# Fitting an antibody to a helical site on a phage tail assembly protein

A surface that mixes greasy and charged side chains poses a chemical problem: a binder must shield the nonpolar parts from water without stranding a charge. Here that surface is a mostly helical site on a phage tail assembly protein from Shinella, possibly a single domain of it, and the binder is an antibody Fv. All structures and effects on binding described here come from computation, not experiment.

Target sequence: MTTISLSKPISNGAKTVSSLTWRTIKLGDYPVILTACSSLAQGQLGAFSEDLLNLLAHFSGLPRSAVDEIDEVDGQPVLDSLADHLAAHMAKLKN

Starting antibody: VH: EVQLQQSGPELVKPGASVKISCKASGYKSSFHINHWVKQSHGKSLEWVGYTFALGDLAGYNQKFKSKATLTLDNSSRTAYMELRSLTSEDSAVYYCVRIVFTPDGGPGIYWGQGTTLTVSS VL: DIKMTQSPSSMYASLGERVTITCKASQGISHFLSWFQQKPGKSPKTLIYRASKLEDGVPSRFSGSGSGQDYSLTISSLEYEDMGIYYCLQDKVLPLTFGAGTKLELK

Computed backbone of the complex, before any changes:
Amino acid sequence: MTTISLSKPISNGAKTVSSLTWRTIKLGDYPVILTACSSLAQGQLGAFSEDLLNLLAHFSGLPRSAVDEIDEVDGQPVLDSLADHLAAHMAKLKN
Amino acid sequence: EVQLQQSGPELVKPGASVKISCKASGYKSSFHINHWVKQSHGKSLEWVGYTFALGDLAGYNQKFKSKATLTLDNSSRTAYMELRSLTSEDSAVYYCVRIVFTPDGGPGIYWGQGTTLTVSS
Amino acid sequence: DIKMTQSPSSMYASLGERVTITCKASQGISHFLSWFQQKPGKSPKTLIYRASKLEDGVPSRFSGSGSGQDYSLTISSLEYEDMGIYYCLQDKVLPLTFGAGTKLELK
């Protein structure tokens, strides 16, 4: 279970979003994760940064337009929370 | 504030190997890319390579591919660079650098304090 | 590889002067440009990231601008503590590449 609060809520249409909860990782989610890893492996850091935003949208269940509204103050904590979520599940797969 | 603590200076003989460490503090695991940079005599900076925890990725500047081995122990938040077959040309200050990508393009780039390597007969 | 051409290679300036340093990338880097300062015997310290964003704790007299291939660092009013070598860095595409540096000295 991983939920992260936003210091500055964002809008998703008419709804106000003040926290993000990450989806449980399933086998079908691996293509989006592997896309980000592939961009980095190819040395495409600009593409990698875009892939990180797409990961954020994918696992939060928000449209990209809502993710793009996340305030600077929340950017790093949000990405740290997502990274922890993914790392915990990647460790399970190695076992 | 993120801090990167590198291992201390090394004085070694030609032909030897050395392993330099870089431990991160002040944050949890994240989407940080762990880079290594060589600076010769306060001059030009050269990128050596990177490590990244997700997928256990590593990548190298072609110039350093036969010289360096980069590893990451994510549980201890410590990155390692091993330099082998040392010559006087490897004498330099080596920095670990963490570069962060966020939705707003920051918070930026964090430098370790540097590790001075001297290769002397 | 993206070549970063930094100018000038060195310069002298007086206290209170406005100083501008430029970097040109061999191709567009979409604001993936950082500026850092290195004082003699010290590790680098990041000033600006993403072309124009000021790192926490950096004095507001520092600013960055530019887009595409052309980027600038400006010090609005030079202070004694600003002496050192300034570098740009692109992080859009690996390998990371750096400007050759600009040594800033007081007149």

Residues are numbered sequentially along each chain. Each variant is built on and compared with the current lead, initially the starting antibody.

## Variant 1

What happens when heavy-chain L57M, D104S and P107M are made together?

Computed binding goes down sharply. In the current lead, heavy-chain Leu57 lies against target Cys37 and Leu40, heavy-chain Asp104 sits near the like-charged target Glu72, and heavy-chain Pro107 meets target Gln76. The variant cannot be placed reliably on the target, so no single mutation can be blamed.

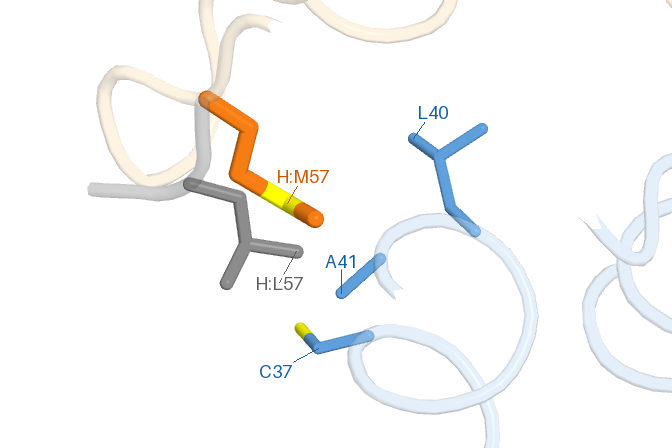
Heavy-chain L57M near target Cys37, Leu40 and Ala41, with the old side chain gray, the new one orange and target residues blue. Each close-up shows one of several predicted models, with close polar atoms joined by dashes; the text goes by what most predictions agree on, which may be fewer bonds.

## Variant 2

How does the complex respond to heavy-chain T102S and D104Q?

The pair is predicted to destabilize it greatly, leaving no dependable binding geometry. Serine lacks the methyl group of heavy-chain Thr102, which rests against target Leu79. Glutamine removes a negative charge near target Glu72, but any benefit is hidden in the overall loss.

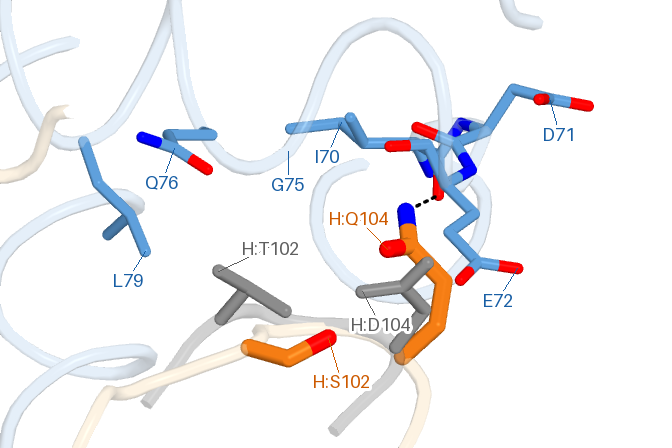
Heavy-chain D104Q and T102S with target Glu72, Gln76 and Leu79.

## Variant 3

What is the effect of heavy-chain F52S, L54D and G106V with light-chain L96F?

The predicted effect is strongly negative, and the variant's position is uncertain. Heavy-chain Phe52 had covered target Leu40 and Phe48, and heavy-chain Leu54 had met target Ile33, Cys37 and Met90. Serine and aspartate are plausibly poor partners for such greasy surfaces. The other two positions had little or no target contact.

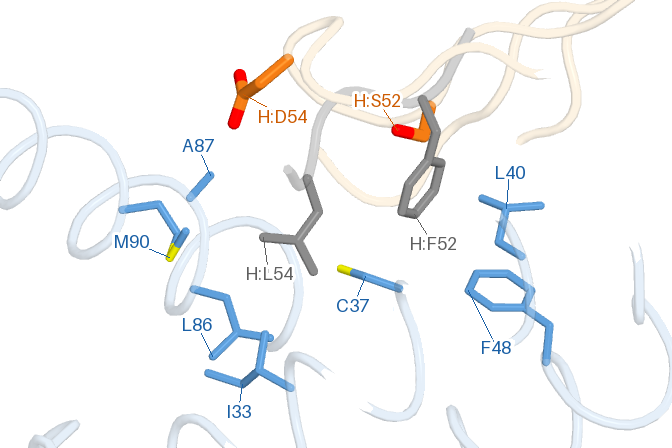
Heavy-chain L54D and F52S, laid onto the earlier design's pose, near target Cys37, Leu40, Phe48 and Met90.

## Variant 4

How do heavy-chain F31L and P107M fare?

They are predicted to be very harmful, and no trustworthy arrangement emerges. The ring of heavy-chain Phe31 had nestled among target Leu52, Leu79, Leu82, Ala83 and Leu86. Leucine may fill that space less well, although the accompanying loss of a rigid proline clouds the inference.

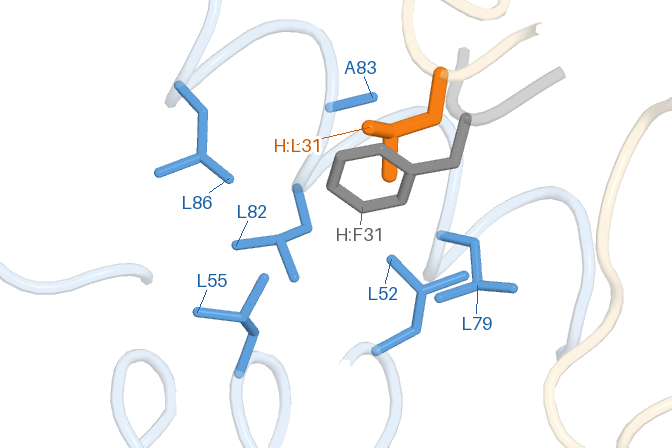
Heavy-chain F31L among target Leu52, Leu79, Leu82 and Leu86.

## Variant 5

What if heavy-chain F31L comes with heavy-chain D56K and light-chain D91W?

Computed binding goes down, again without a reliable placement. Besides the loss of the ring, heavy-chain Asp56 can no longer form its salt bridge with target Lys94, and lysine would bring a like charge there. Tryptophan adds bulk where light-chain Asp91 only grazed target Leu45. Any of these could contribute.

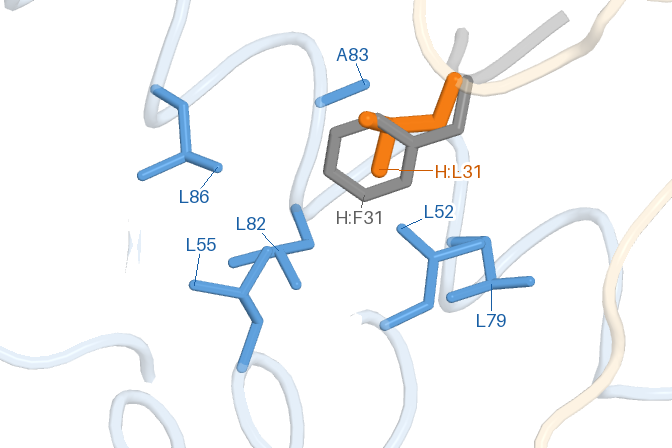
Heavy-chain F31L with target Leu52, Leu79, Ala83 and Leu86.

## Variant 6

What do heavy-chain F101A and D104N do?

They are predicted to destabilize the complex severely, and the model settles on no clear fit. Alanine strips away the ring that lay against target Leu45 and Ser49. That seems a likelier cause than neutralizing heavy-chain Asp104, though the two are not separated.

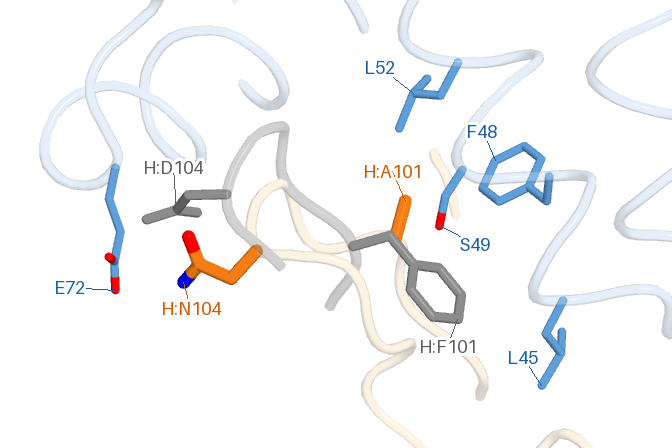
Heavy-chain F101A and D104N near target Leu45, Phe48, Ser49 and Glu72.

## Variant 7

Which way do heavy-chain K28I, Y50P and P103Y move the prediction?

The predicted effect is negative. Heavy-chain Ile28 gives up the salt bridge to target Asp84, and heavy-chain Pro50 loses target Leu40, while heavy-chain Tyr103 merely retains target Leu53. Heavy-chain Ile33 also leaves target Leu40 and Phe48, and heavy-chain Leu54 leaves target Cys37, suggesting a broader loosening.

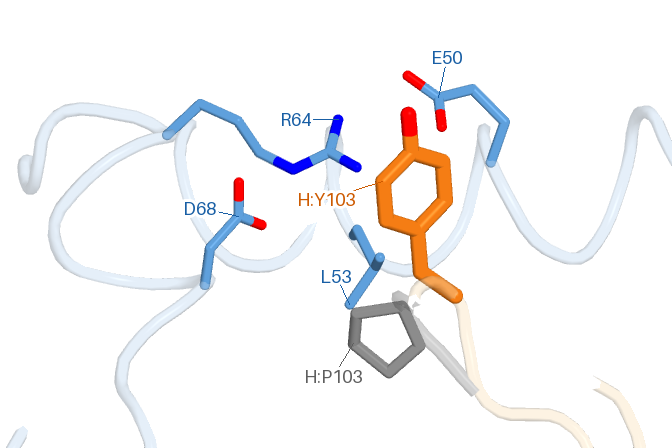
Heavy-chain P103Y near target Glu50, Leu53 and Arg64, with the old binder laid onto the new pose.

## Variant 8

What follows from heavy-chain I33L and P103L?

The pair is predicted to stabilize the complex, and this variant becomes the current lead. Heavy-chain Pro103 reached only target Leu53, whereas leucine extends to Leu56, Ile70, Gly75 and Leu79 as well. Filling this nonpolar pocket is a plausible source of the gain, though it is not tested alone.

Heavy-chain Leu33 keeps target Leu40 and trades Phe48 for Leu45. Heavy-chain Phe101 gains target Leu52, while heavy-chain Leu54 and Leu57 part from target Cys37.

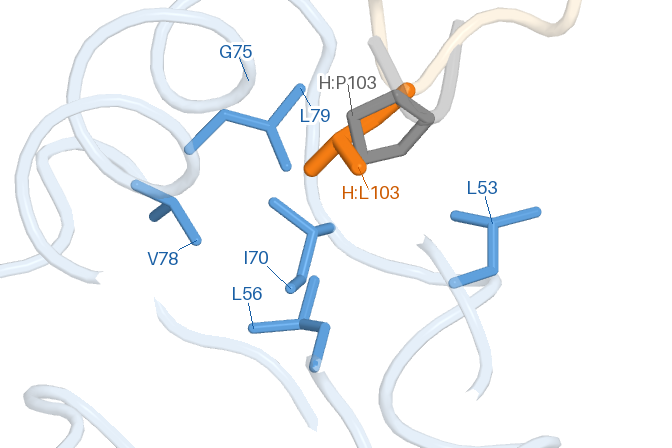
Heavy-chain P103L among target Leu53, Leu56, Ile70, Gly75 and Leu79.

## Variant 9

How do heavy-chain F52R and F101W affect the complex?

Computed binding goes down steeply, with no credible docked structure. Arginine brings a charge to where heavy-chain Phe52 covered target Leu40 and Phe48. Tryptophan may be too bulky for the space heavy-chain Phe101 occupies against target Phe48 and Leu52.

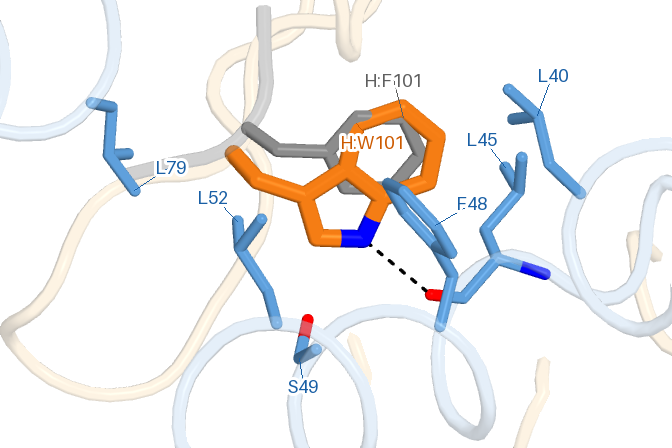
Heavy-chain F101W near target Leu45, Phe48 and Leu52.

## Variant 10

What comes of heavy-chain S29P, S30K and L57M with light-chain F32Y?

The set is predicted to be helpful and is carried forward as the current lead. Heavy-chain Ser30 only brushed the target. Lysine lies along target Asp80, Ala83 and Asp84, with a backbone hydrogen bond to Asp80 and a salt bridge to Asp84, a good chemical match for an acidic edge.

Heavy-chain Pro29 gives up serine's hydrogen bonds to target Gln76 and Asp80 but rests against Gln76. New hydrogen bonds join heavy-chain Tyr27 to target Asp80 and heavy-chain Phe101, through backbone, to target Gln76. Heavy-chain Met57 adds target Ala41 to Leu40, and light-chain Tyr32 keeps target Gly46. The credit belongs to the group.

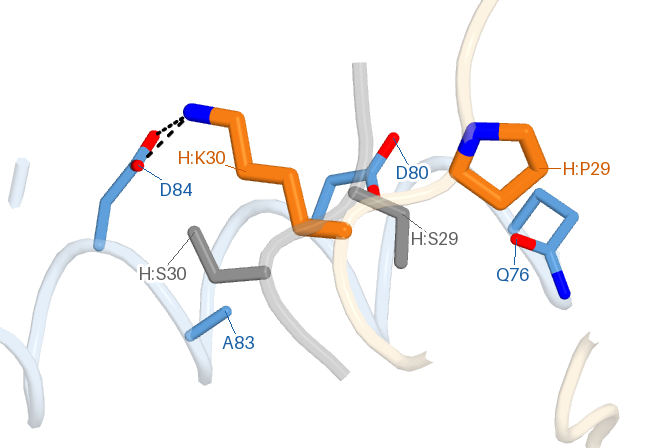
Heavy-chain S30K and S29P beside target Gln76, Asp80, Ala83 and Asp84.

## Variant 11

What is the result of heavy-chain H32A, N34M and I99L?

Computed binding goes up, making this the current lead. Direct contacts do not explain why: none of the old residues steadily touched the target, and of the new ones only heavy-chain Leu99 skims target Leu45.

The mutations may instead reposition their neighbors. Heavy-chain Tyr27, Phe31 and Leu54 gain packing against target Asp80, Phe48 and Ala87 respectively, while heavy-chain Pro29 and Leu33 ease away from target Gln76 and Leu45.

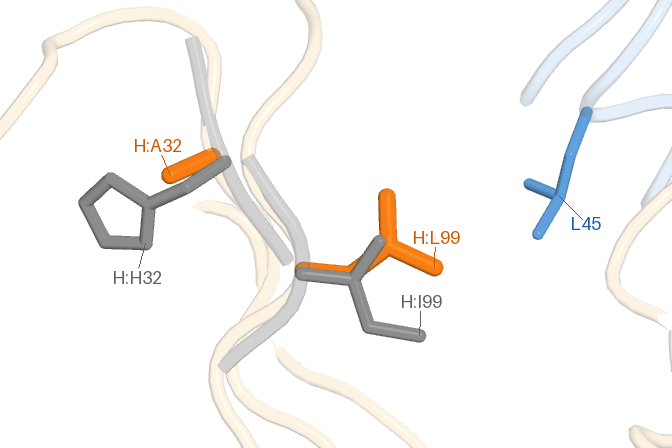
Heavy-chain I99L and H32A with target Leu45.

## Variant 12

How do heavy-chain K30R, F31I and T102L perform with light-chain K92D?

They are predicted to be harmful. Heavy-chain Arg30 keeps the salt bridge but loses target Ala83, heavy-chain Ile31 loses target Leu79, and heavy-chain Leu102 only brushes target Gln76. Heavy-chain Leu54 also leaves target Ala83 and Ala87. Light-chain Asp92 preserves the backbone hydrogen bonds to target Leu45 and Gly46, so thinner heavy-chain packing is the likelier cause.

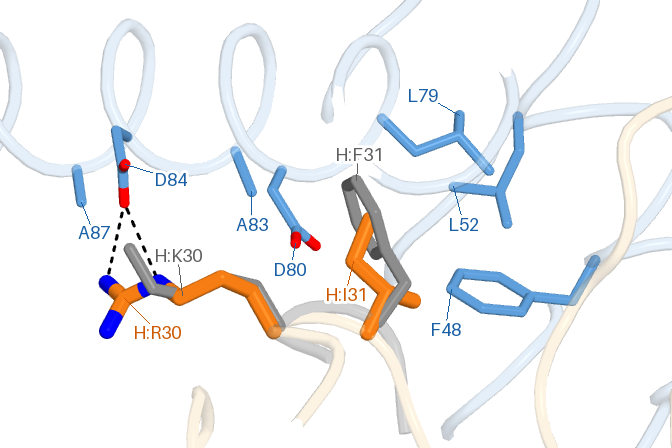
Heavy-chain F31I and K30R near target Phe48, Leu79, Ala83 and Asp84.

## Variant 13

What about heavy-chain G55A and P107M with light-chain K92D?

The combination is predicted to be harmless but no help, so it is not kept. Heavy-chain Met107 gains target Leu45, heavy-chain Ala55 grazes target Met90 and Lys94, and heavy-chain Asp104 is no longer close to target Glu72. The light-chain backbone bonds persist. Evidently P107M can be tolerated, at least in this setting.

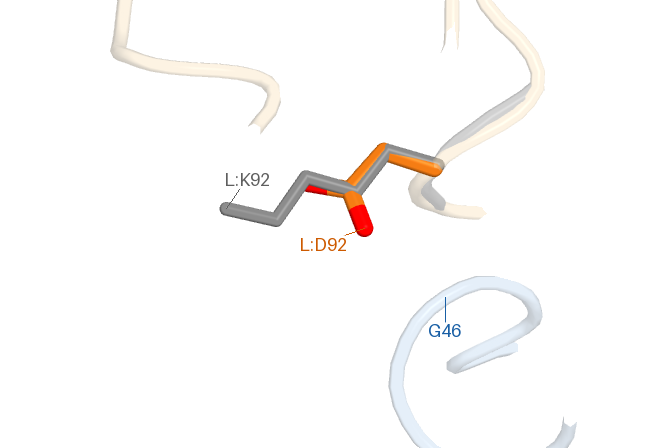
Light-chain K92D beside target Gly46.

## Variant 14

What does heavy-chain D104S do alongside light-chain K92D and V93L?

Computed binding stays about level, and the current lead stands. Serine removes the like-charge pairing with target Glu72, and light-chain Leu93 meets target Gln44 as valine did. Small packing gains and losses occur elsewhere. The repulsion seems to cost little, and losing heavy-chain Asp104 probably does not by itself explain the earlier large drops.

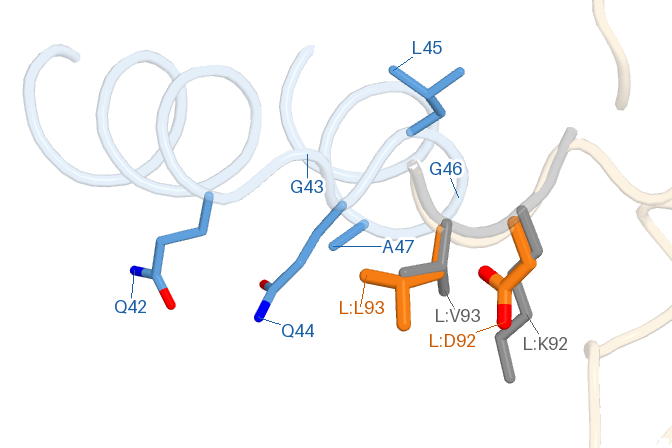
Light-chain K92D and V93L along target Gly43, Gln44, Leu45 and Gly46.

## Variant 15

What happens with heavy-chain F31H and F101I plus light-chain L94Q?

They are predicted to destabilize the complex heavily, leaving its structure in doubt. Heavy-chain Phe31 and Phe101 had both pressed against target Phe48 and Leu52, and light-chain Leu94 against target Gly43 and Leu45. Histidine and glutamine are more polar and isoleucine lacks a ring, so each could weaken this nonpolar cover.

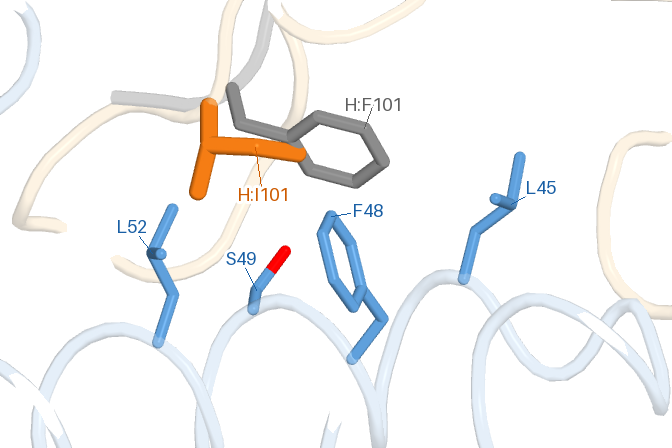
Heavy-chain F101I near target Leu45, Phe48, Ser49 and Leu52.

## Variant 16

How do heavy-chain P29A and F31I fare with light-chain V93L?

The predicted effect is negative. The mutated positions keep their partners, including target Phe48, Leu52, Leu79 and Ala83 for heavy-chain Ile31, so their contacts offer little explanation. Nearby, heavy-chain Tyr27, Lys30 and Leu54 lose packing against target Asp80, Ala83 and Ala87 respectively, though Lys30 gains some against target Asp84. Isoleucine may support the surrounding fit less well than phenylalanine.

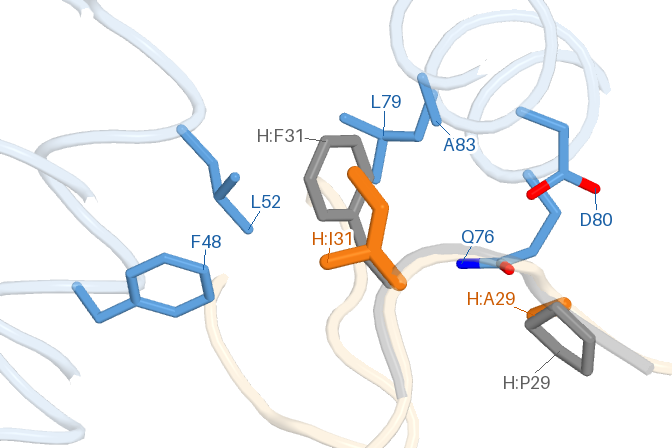
Heavy-chain F31I and P29A near target Phe48, Leu52, Gln76 and Leu79.

## Variant 17

What do light-chain K92D and V93L do on their own?

They are predicted to be harmless, without improving on the current lead. Light-chain Asp92 keeps the bonds to target Leu45 and Gly46, which probably survive the charge reversal because they run between backbones. Light-chain Leu93 still meets target Gln44. Added contacts from heavy-chain Leu33 to target Leu45 and light-chain Tyr32 to target Ser49 bring no evident gain.

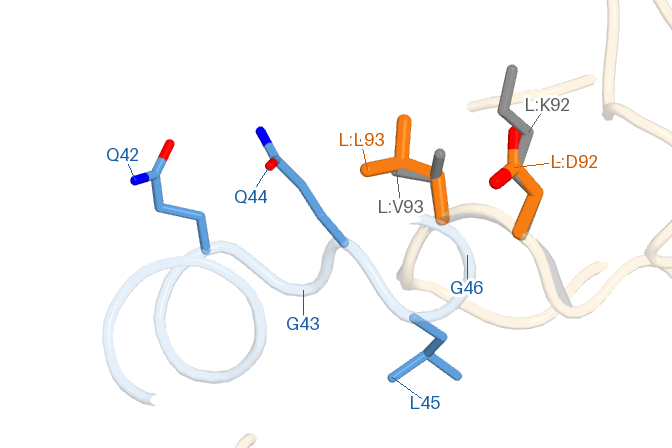
Light-chain K92D and V93L beside target Gly43, Gln44, Leu45 and Gly46.

## What this target wants from a binder

The best design is variant 11, with a confidently modelled interface and far better predicted binding than the start. It carries heavy-chain S29P, S30K, H32A, I33L, N34M, L57M, I99L and P103L, and light-chain F32Y.

Final antibody: VH: EVQLQQSGPELVKPGASVKISCKASGYKPKFALMHWVKQSHGKSLEWVGYTFALGDMAGYNQKFKSKATLTLDNSSRTAYMELRSLTSEDSAVYYCVRLVFTLDGGPGIYWGQGTTLTVSS VL: DIKMTQSPSSMYASLGERVTITCKASQGISHYLSWFQQKPGKSPKTLIYRASKLEDGVPSRFSGSGSGQDYSLTISSLEYEDMGIYYCLQDKVLPLTFGAGTKLELK

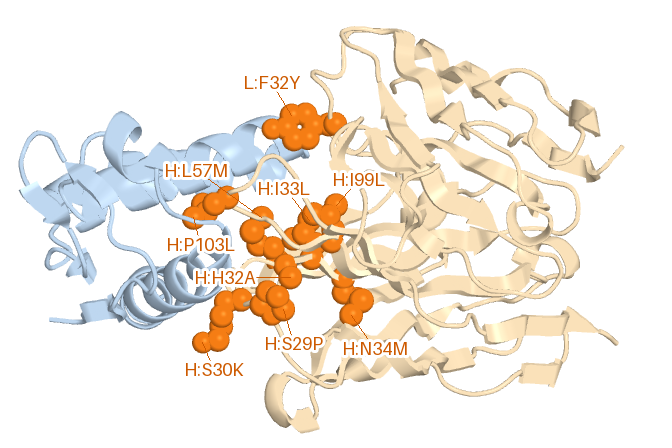
The final complex, with the target pale blue, the binder pale orange and side chains that differ from the start as orange spheres.

The predictions favor phenylalanine at heavy-chain positions 31, 52 and 101, covering the nonpolar surface of target Leu40, Phe48, Leu52 and Leu79. Every variant replacing one of these rings fares worse, though always with other mutations present. They also favor leucine at heavy-chain 103, reaching toward target Leu56 and Ile70, and nonpolar support from heavy-chain Leu33, Tyr50, Leu54 and Met57.

At the acidic edge, the favored design pairs heavy-chain Lys30 with target Asp84 and heavy-chain Tyr27 with target Asp80. The light chain holds target Gly43, Leu45 and Gly46 through backbone hydrogen bonds, with some side-chain freedom at its positions 92 and 93 and a nonpolar Leu94 against target Leu45.

The predictions argue against shrinking or enlarging the central rings, or putting polar and charged groups on the greasy surface. Removing the like charge at heavy-chain 104 or adding peripheral contacts is not, by itself, expected to help.